A binder for this site on the Spirochaetales NADH dehydrogenase (ubiquinone) 24 kDa subunit faces a mixed chemical problem. Exposed strand backbone and nonpolar side chains lie among acidic and basic residues, so covering the surface also means finding partners for polar groups that lose their water. All structures and binding effects described here are computed, not measured.

Target sequence: MTIEACMGSSCHAKGAGRILELLKKAIKENGLENKVTLAGTLCLGRCGEPGANLKIGDEVITGITEANFAEFFDTRVKKVVG

Starting antibody Fv: VH: EVQLQESGPSLVKPSQTLSLTCSVTGDSITNGPWSWIRKFPGNKLEYMGYILSRGRTQYHPSLKSRISITRDTSKNQHYLQLSSVTTEDTATYYCANTFRGYWGEGTLVTVSA VL: DIVLTQSPATLSVTPGDSVSLSCRASQSVSFFLHWYQQKSHESPRLLIKYADDLSSGIPSRFSGSGSGTDFTLSINSVETEDFGMYFCQQLFEGTFTFGGGTKLEIK

The two are predicted to dock like this:
């Protein structure tokens, strides 16, 4: 699984950066480093959207926040890769 | 253990197409990105491009008109084609997953008349 | 494209010295930066993942720091097996470009 993290052109805000640090930590803590690749991407066309925005395959997932991160990770990452 | 192995010609004539194969064992080609990198004389590394599990590619802008990266999931292989080669394309070519640190041994390709 | 500038181009040291290698990005890459070592006639070896995460099997004398545009690879007490080329790679956008490299050589 490759997850592309949208940083936006000029707007990789500290809030999105916090979600990306949580994602980096969660991949490591769950032993998924061999199943999940985390990459950056400049623009998904969603720079004005709230929360962190990710691309998994061809799907763009928006609105990832600290409040919903655990649900996102469990349902969209952990359960999908096993 | 994940292993990558490049194969293909070591000598190519100018104007021809360079074709290389990367065979991947110990991991699925669907766990991309899978990429081609070349090392020029003088220890310069160039990331040529990559292919993802669903076939999406990204290429270095200077190569975009000449490069194609493809895959065969049934053989667990990915491929490089570089058209219209010149002597400036002489390099050691690697297939890799640079996110995970998986690299082939590299293959020297010389472009010479 | 994001340009990575590594400095110095060559660093001459005696085994036992501690050193720092610099990588500067032309724009922010957040933590999306890897460090590679490449010795003569070998494939590149991943040392540091995502700016500061030591790769499996890499000695603890290697460490990485930085974020955004300025990154440092540190080697505490260089050993003879550490001499070779060191490259940074950004994993932030486009084709995931490499820096020009730093050659670590014996003084």
């Amino acid at each position: 699984m490759t997850i592309e993290a949208c940083m936006g052109s000029s707007c990789h805000a500290k809030g999105a950066g916090r979600i990306l640090e949580l994602l980096k930590k969660a991949i490591k803590e769950n032993g998924l480093e061999n199943k999940v690749t985390l990459a950056g991407t400049l623009c998904l066309g969603r720079c004005g959207e709230p929360g962190a925005n990710l691309k998994i395959g061809d799907e763009v997932i928006t609105g990832i926040t600290e409040a919903n991160f655990a649900e996102f990770f469990d349902t969209r990452v952990k359960k999908v890769v096993g | 253990e994940v292993q990558l192995q490049e194969s293909g010609p070591s000598l190519v004539k100018p104007s021809q197409t360079l074709s290389l194969t990367c065979s991947v064992t110990g991991d699925s080609i669907t766990n991309g990105p899978w990429s081609w990198i070349r090392k020029f004389p003088g220890n310069k590394l160039e990331y040529m491009g990559y292919i993802l599990s669903r076939g999406r590619t990204q290429y270095h802008p200077s190569l975009k008109s000449r490069i194609s990266i493809t895959r065969d999931t049934s053989k667990n292989q990915h491929y490089l084609q570089l058209s219209s080669v010149t002597t400036e394309d002489t390099a050691t070519y690697y297939c890799a997953n640079t996110f995970r640190g998986y690299w082939g041994e590299g293959t020297l390709v010389t472009v010479s008349a | 494209d994001i340009v990575l500038t590594q400095s110095p181009a060559t660093l001459s040291v005696t085994p036992g010295d501690s050193v720092s290698l610099s990588c500067r990005a032309s724009q922010s890459v957040s933590f999306f930066l890897h460090w590679y070592q490449q010795k003569s006639h070998e494939s590149p070896r991943l040392l540091i993942k995502y700016a500061d995460d030591l790769s499996s099997g890499i000695p603890s004398r290697f460490s990485g720091s930085g974020s955004g545009t300025d990154f440092t690879l540190s080697i505490n007490s260089v050993e003879t097996e550490d001499f070779g080329m060191y490259f940074c790679q950004q994993l932030f956008e486009g084709t995931f470009t490499f820096g020009g490299g730093t050659k670590l050589e014996i003084k």

HC and LC denote the binder's heavy and light chains, each numbered sequentially.

## Step 1: HC 52

Provided HC p.Leu52Lys is present, the binder's hold on the target is predicted to tighten. Leucine packs against target Thr2, whereas lysine forms a salt bridge with target Glu4. HC Arg56 loses its own bridge to that glutamate, so the gain may reflect a better-placed positive charge. The replacement enters the working design.

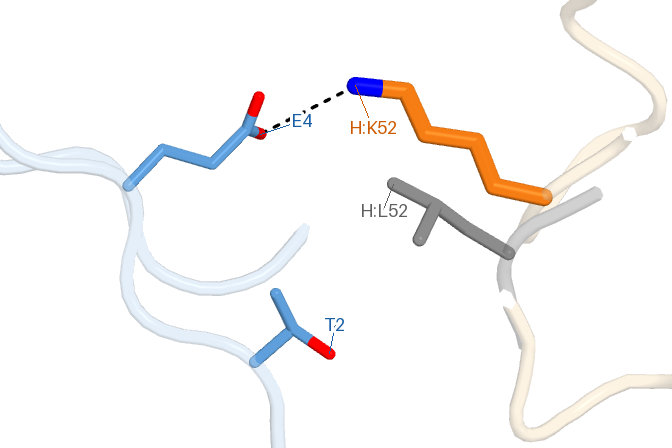
HC p.Leu52Lys beside target Thr2 and Glu4, with the old side chain gray, the new one orange and target residues blue. In every panel, a dashed line is a polar contact in that particular model; a bond that most other predictions lack is treated as absent in the text.

## Step 2: LC 53

LC p.Asp53Asn is predicted to bind more loosely than the working design. Aspartate pairs with target Lys28, and its neutral counterpart yields no reliable model of the complex. Losing that charge pair is a plausible cause, and aspartate stays.

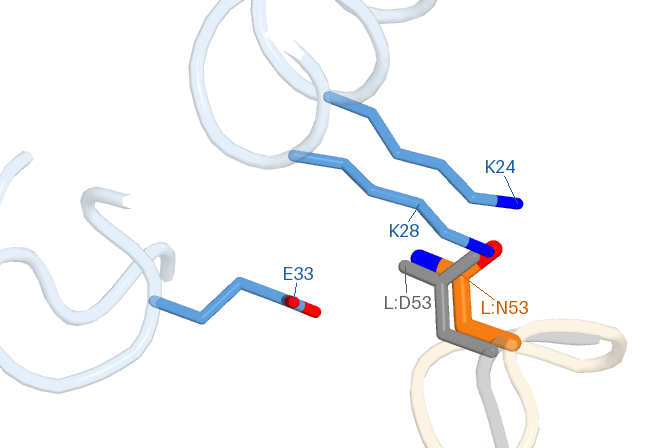
LC p.Asp53Asn with target Lys24, Lys28 and Glu33.

## Step 3: LC 32, 50 and 92

With LC p.Phe32Met + p.Tyr50Lys + p.Phe92Pro, predicted binding deteriorates sharply. LC Phe32 covers target Met7 and Leu38 through Gly40, LC Tyr50 packs and hydrogen-bonds at target Lys24 and Leu38, and LC Phe92 touches target Met7. Without these rings the binder cannot be placed confidently, although no single loss can be blamed. The set is dropped.

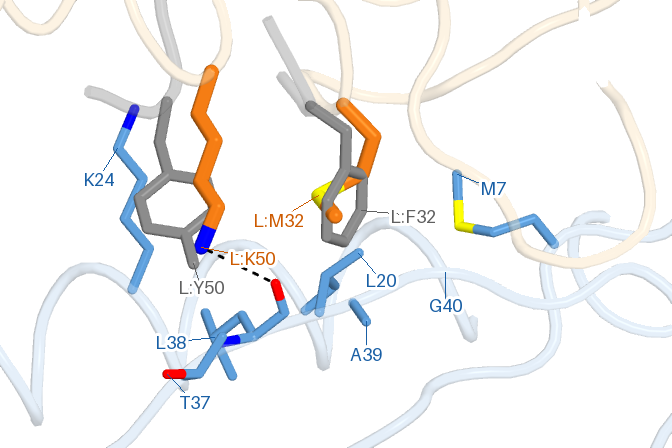
LC p.Phe32Met + p.Tyr50Lys near target Met7, Lys24 and Leu38 through Gly40.

## Step 4: HC 33 and LC 30

Given HC p.Pro33Val + LC p.Ser30Pro, the modelled hold stays about the same. The old residues only graze target Thr2 and Met7, respectively. Valine finds no lasting partner, while the new proline packs on target Met7 without evident net benefit. Neither is kept.

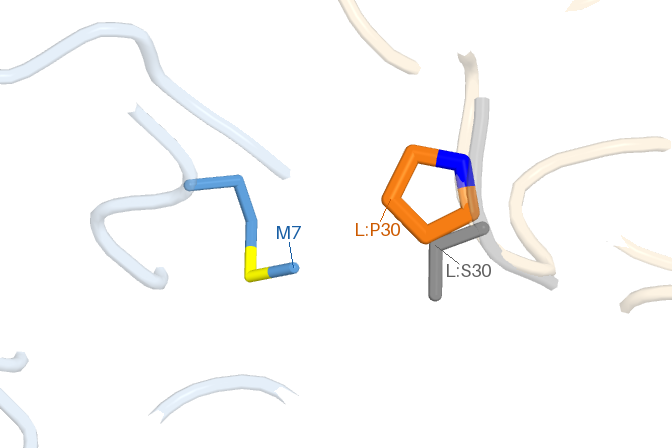
LC p.Ser30Pro beside target Met7.

## Step 5: HC 54, LC 31 and 93

HC p.Arg54Lys + LC p.Phe31Met + LC p.Glu93Asp is expected to bind more loosely and is discarded. Lysine preserves the bridge to target Asp58. Methionine keeps the ring's contacts with target Leu20 and Lys24 but loses Glu21 and Leu38, and the shorter aspartate slips back from target Leu42. Reduced packing may be responsible.

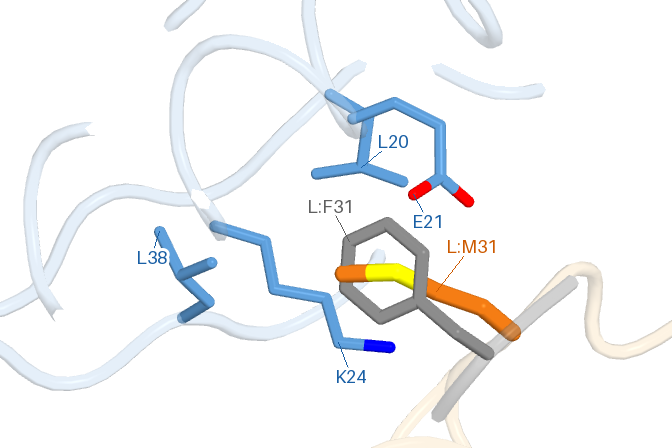
LC p.Phe31Met with target Leu20, Glu21, Lys24 and Leu38.

## Step 6: HC 99 and LC 50

Under HC p.Phe99Trp + LC p.Tyr50Asp, computed binding falls steeply, and no dependable pose emerges. Tryptophan may crowd target Thr37 through Ala39, where phenylalanine lies, while aspartate cannot reproduce tyrosine's broad packing on target Lys24 and Leu38. Either could account for the loss, and both are set aside.

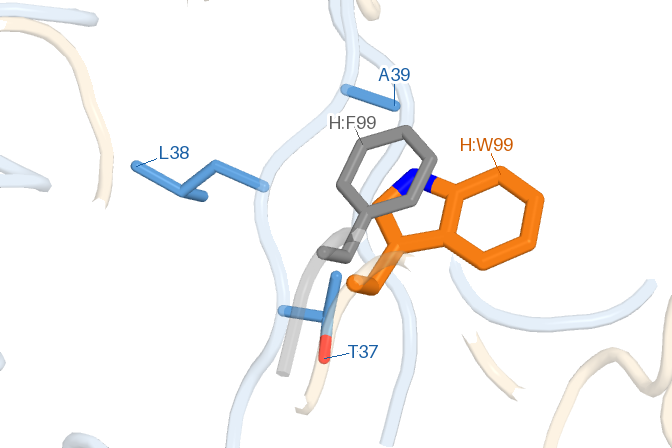
HC p.Phe99Trp over target Thr37, Leu38 and Ala39.

## Step 7: HC 33

With HC p.Pro33Tyr in place, the hold is predicted to tighten. Proline scarcely reaches target Thr2, but tyrosine packs on target Thr2 and Ala39 and hydrogen-bonds to Glu4. A long ring with a polar tip apparently spans a gap that proline and valine leave open. Tyrosine is carried forward.

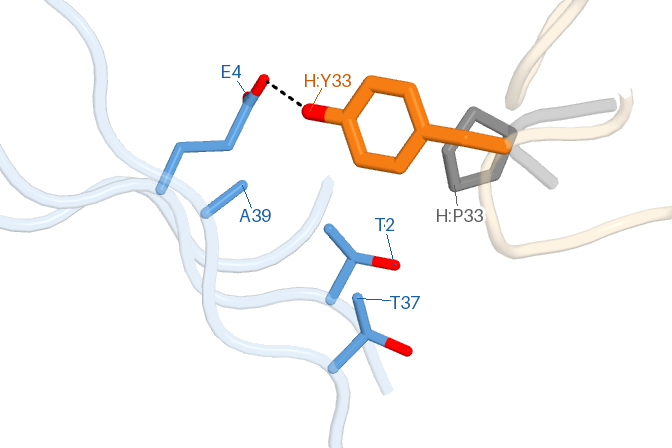
HC p.Pro33Tyr among target Thr2, Glu4, Thr37 and Ala39.

## Step 8: HC 32, LC 91 and 93

HC p.Gly32Asp + LC p.Leu91Asn + LC p.Glu93Asp is expected to bind more tightly than the working design. HC Asp32 adds a hydrogen bond to target Thr37. LC Asn91 retains the backbone bond to target Gly40, packs on Ala39 and bonds to the Leu38 backbone, as suits an amide facing an exposed strand. LC Asp93 gives up packing on target Leu42. The new hydrogen bonds may explain the gain, but credit cannot be divided, and all three are adopted.

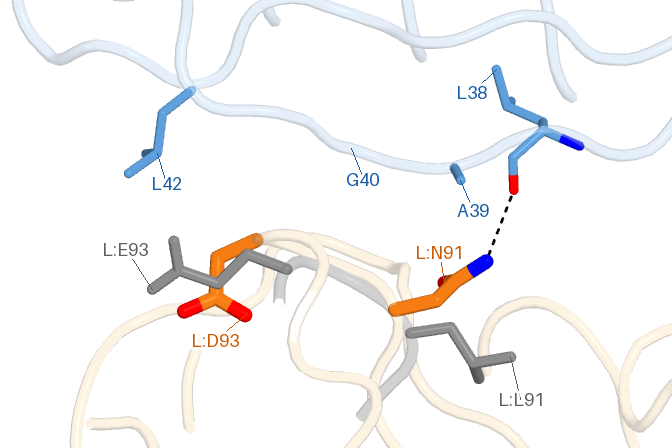
LC p.Leu91Asn + p.Glu93Asp along target Leu38, Ala39, Gly40 and Leu42.

## Step 9: LC 31 and 94

With LC p.Phe31Gly + p.Gly94Asn, predicted binding declines. Glycine forfeits the ring's packing on target Leu20, Glu21, Lys24 and Leu38, while LC position 94 merely brushes target Gly40 in either form. The uncovered patch is the likelier cause, and the pair is dropped.

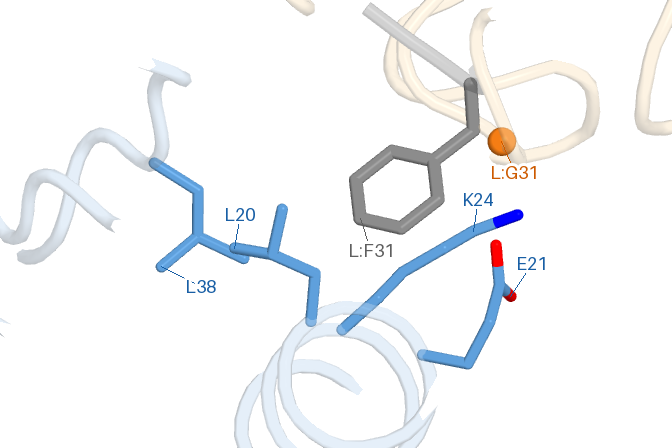
LC p.Phe31Gly facing target Leu20, Glu21, Lys24 and Leu38.

## Step 10: HC 29 and LC 31

Provided HC p.Ile29Val + LC p.Phe31Glu is present, the modelled hold loosens. Neither residue at HC 29 engages the target steadily. Glutamate touches target Leu20 and bridges to Lys24 but loses Glu21 and Leu38, suggesting that a charge pair compensates poorly for the ring. Neither replacement is retained.

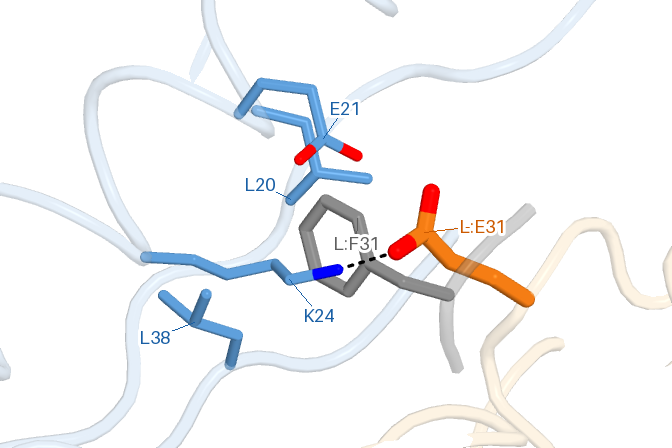
LC p.Phe31Glu with target Leu20, Glu21, Lys24 and Leu38.

## Step 11: HC 29, 33 and 54

HC p.Ile29Val + p.Tyr33Asn + p.Arg54Ser is expected to bind more weakly. Asparagine trades tyrosine's packing and bond to target Glu4 for a hydrogen bond to target Thr2. Serine loses the bridge to target Asp58, and valine remains out of contact. Both shortened contact residues could contribute, and the working design stands.

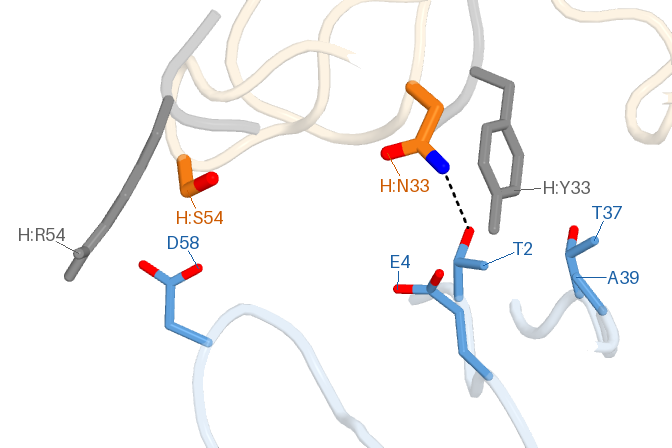
HC p.Tyr33Asn + p.Arg54Ser near target Thr2, Glu4, Thr37, Ala39 and Asp58.

## Step 12: LC 31

With LC p.Phe31Glu alone, computed binding deteriorates, so phenylalanine stays. Glutamate bridges to target Lys24, but the ring's packing disappears, as does the bridge from LC Asp52 to that same lysine. The new acid seems to exchange one charge pair for another while leaving the target leucines less covered.

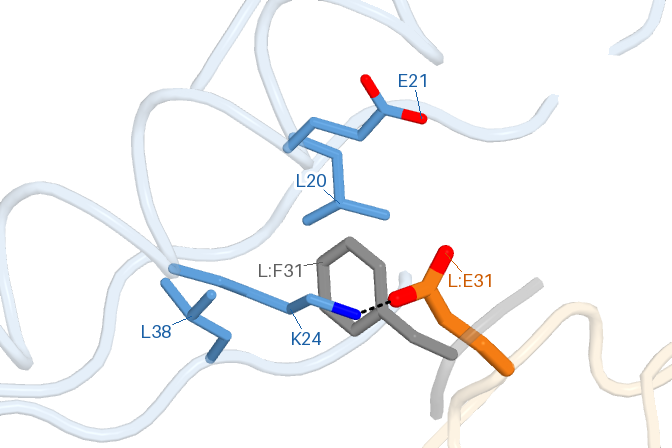
LC p.Phe31Glu beside target Lys24, with Leu20, Glu21 and Leu38.

## Step 13: HC 54 and LC 32

Given HC p.Arg54Ile + LC p.Phe32Tyr, the predicted hold is about unchanged, but the binder sits differently. Isoleucine loses target Asp58, and tyrosine packs on target Phe69 and Ala70 instead of Met7 and Leu38 through Gly40. The result therefore does not show that the original site tolerates either replacement, and neither is kept.

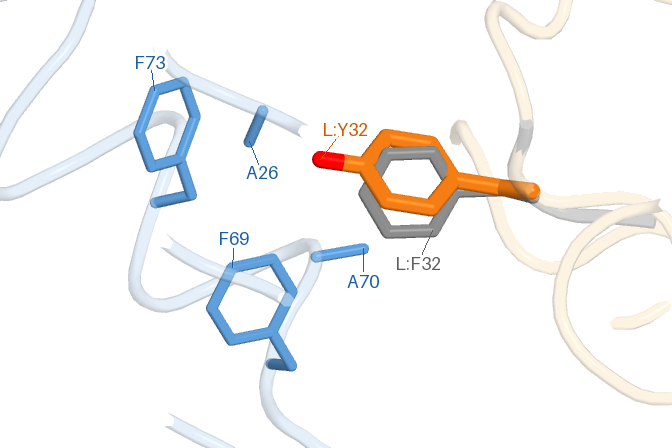
LC p.Phe32Tyr near target Ala26, Phe69, Ala70 and Phe73, with the old binder laid onto the new pose.

## Step 14: LC 32, 52 and 91

LC p.Phe32Trp + p.Asp52Glu + p.Asn91Thr is predicted to bind far more loosely and is discarded. Tryptophan keeps phenylalanine's contacts and adds target Ala5. However, glutamate loses the bridge to target Lys24, and threonine loses target Leu38 and Ala39, keeping only the backbone bond to Gly40. Precise polar geometry may matter more here than extra bulk.

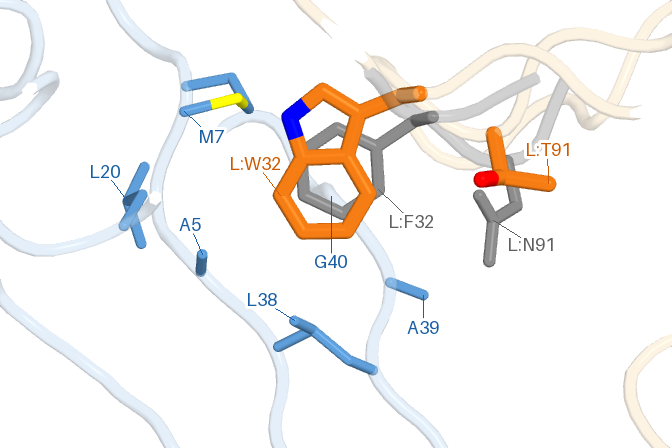
LC p.Phe32Trp + p.Asn91Thr around target Ala5, Met7, Leu20 and Leu38 through Gly40.

## Step 15: LC 30 and 96

With LC p.Ser30Phe + p.Phe96Tyr, predicted binding improves. Serine has no stable contact, whereas phenylalanine covers target Met7, Gly17 and Leu20, extending the nonpolar interface. LC Tyr96 only grazes target Ala39. Meanwhile, HC Asn31 and Asp32 engage target Met1, and HC Asp32 and Tyr33 release target Thr37. The new phenylalanine is the likelier contributor, though untested alone, and both replacements are adopted.

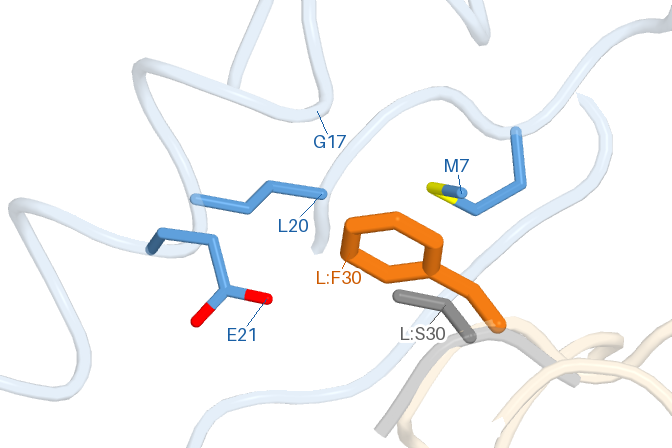
LC p.Ser30Phe with target Met7, Gly17, Leu20 and Glu21.

## Step 16: HC 31, 54 and 99

With HC p.Asn31Ser + p.Arg54Ser + p.Phe99Leu present, the modelled hold stays level. HC Ser31 keeps the backbone bond to target Met1, leucine still packs on target Thr37, and HC Ser54 largely withdraws from target Asp58. These side chains appear adaptable, but the set is not carried forward.

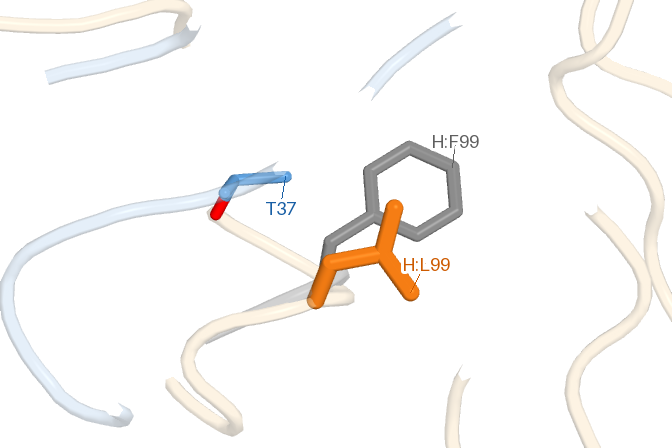
HC p.Phe99Leu against target Thr37.

## Resulting design

The best design comes from step 15 and is predicted to bind far better than the start, with a confidently modelled interface. It carries HC p.Gly32Asp + p.Pro33Tyr + p.Leu52Lys and LC p.Ser30Phe + p.Leu91Asn + p.Glu93Asp + p.Phe96Tyr.

Final sequence: VH: EVQLQESGPSLVKPSQTLSLTCSVTGDSITNDYWSWIRKFPGNKLEYMGYIKSRGRTQYHPSLKSRISITRDTSKNQHYLQLSSVTTEDTATYYCANTFRGYWGEGTLVTVSA VL: DIVLTQSPATLSVTPGDSVSLSCRASQSVFFFLHWYQQKSHESPRLLIKYADDLSSGIPSRFSGSGSGTDFTLSINSVETEDFGMYFCQQNFDGTYTFGGGTKLEIK

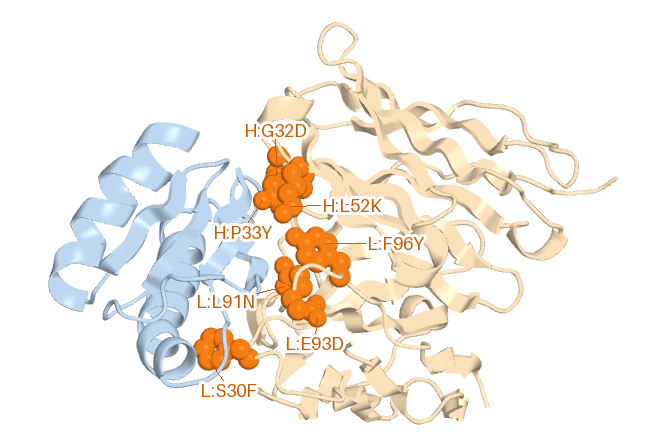
The final complex, with the target pale blue, the binder pale orange and side chains that differ from the start as orange spheres.

## What the predictions favor

The predictions favor aromatic cover of the target patch around Met7, Leu20 and Leu38, supplied by LC Phe30, Phe31, Phe32 and Tyr50. Along the target strand from Leu38 to Thr41, they favor backbone hydrogen bonds, including those from an amide-bearing residue at LC 91. Target Glu4 is best met by lysine at HC 52 and tyrosine at HC 33, and target Lys24 and Lys28 by aspartates at LC 52 and 53. HC 31, 54 and 99 appear more permissive.

The clearest changes to avoid are neutralizing LC Asp53 and trading LC Phe31 for an acid. Shrinking LC Phe31 or HC Tyr33, removing LC Tyr50 and altering LC Phe32, Asp52 or Asn91 also look unfavorable, although that evidence comes only from combined replacements.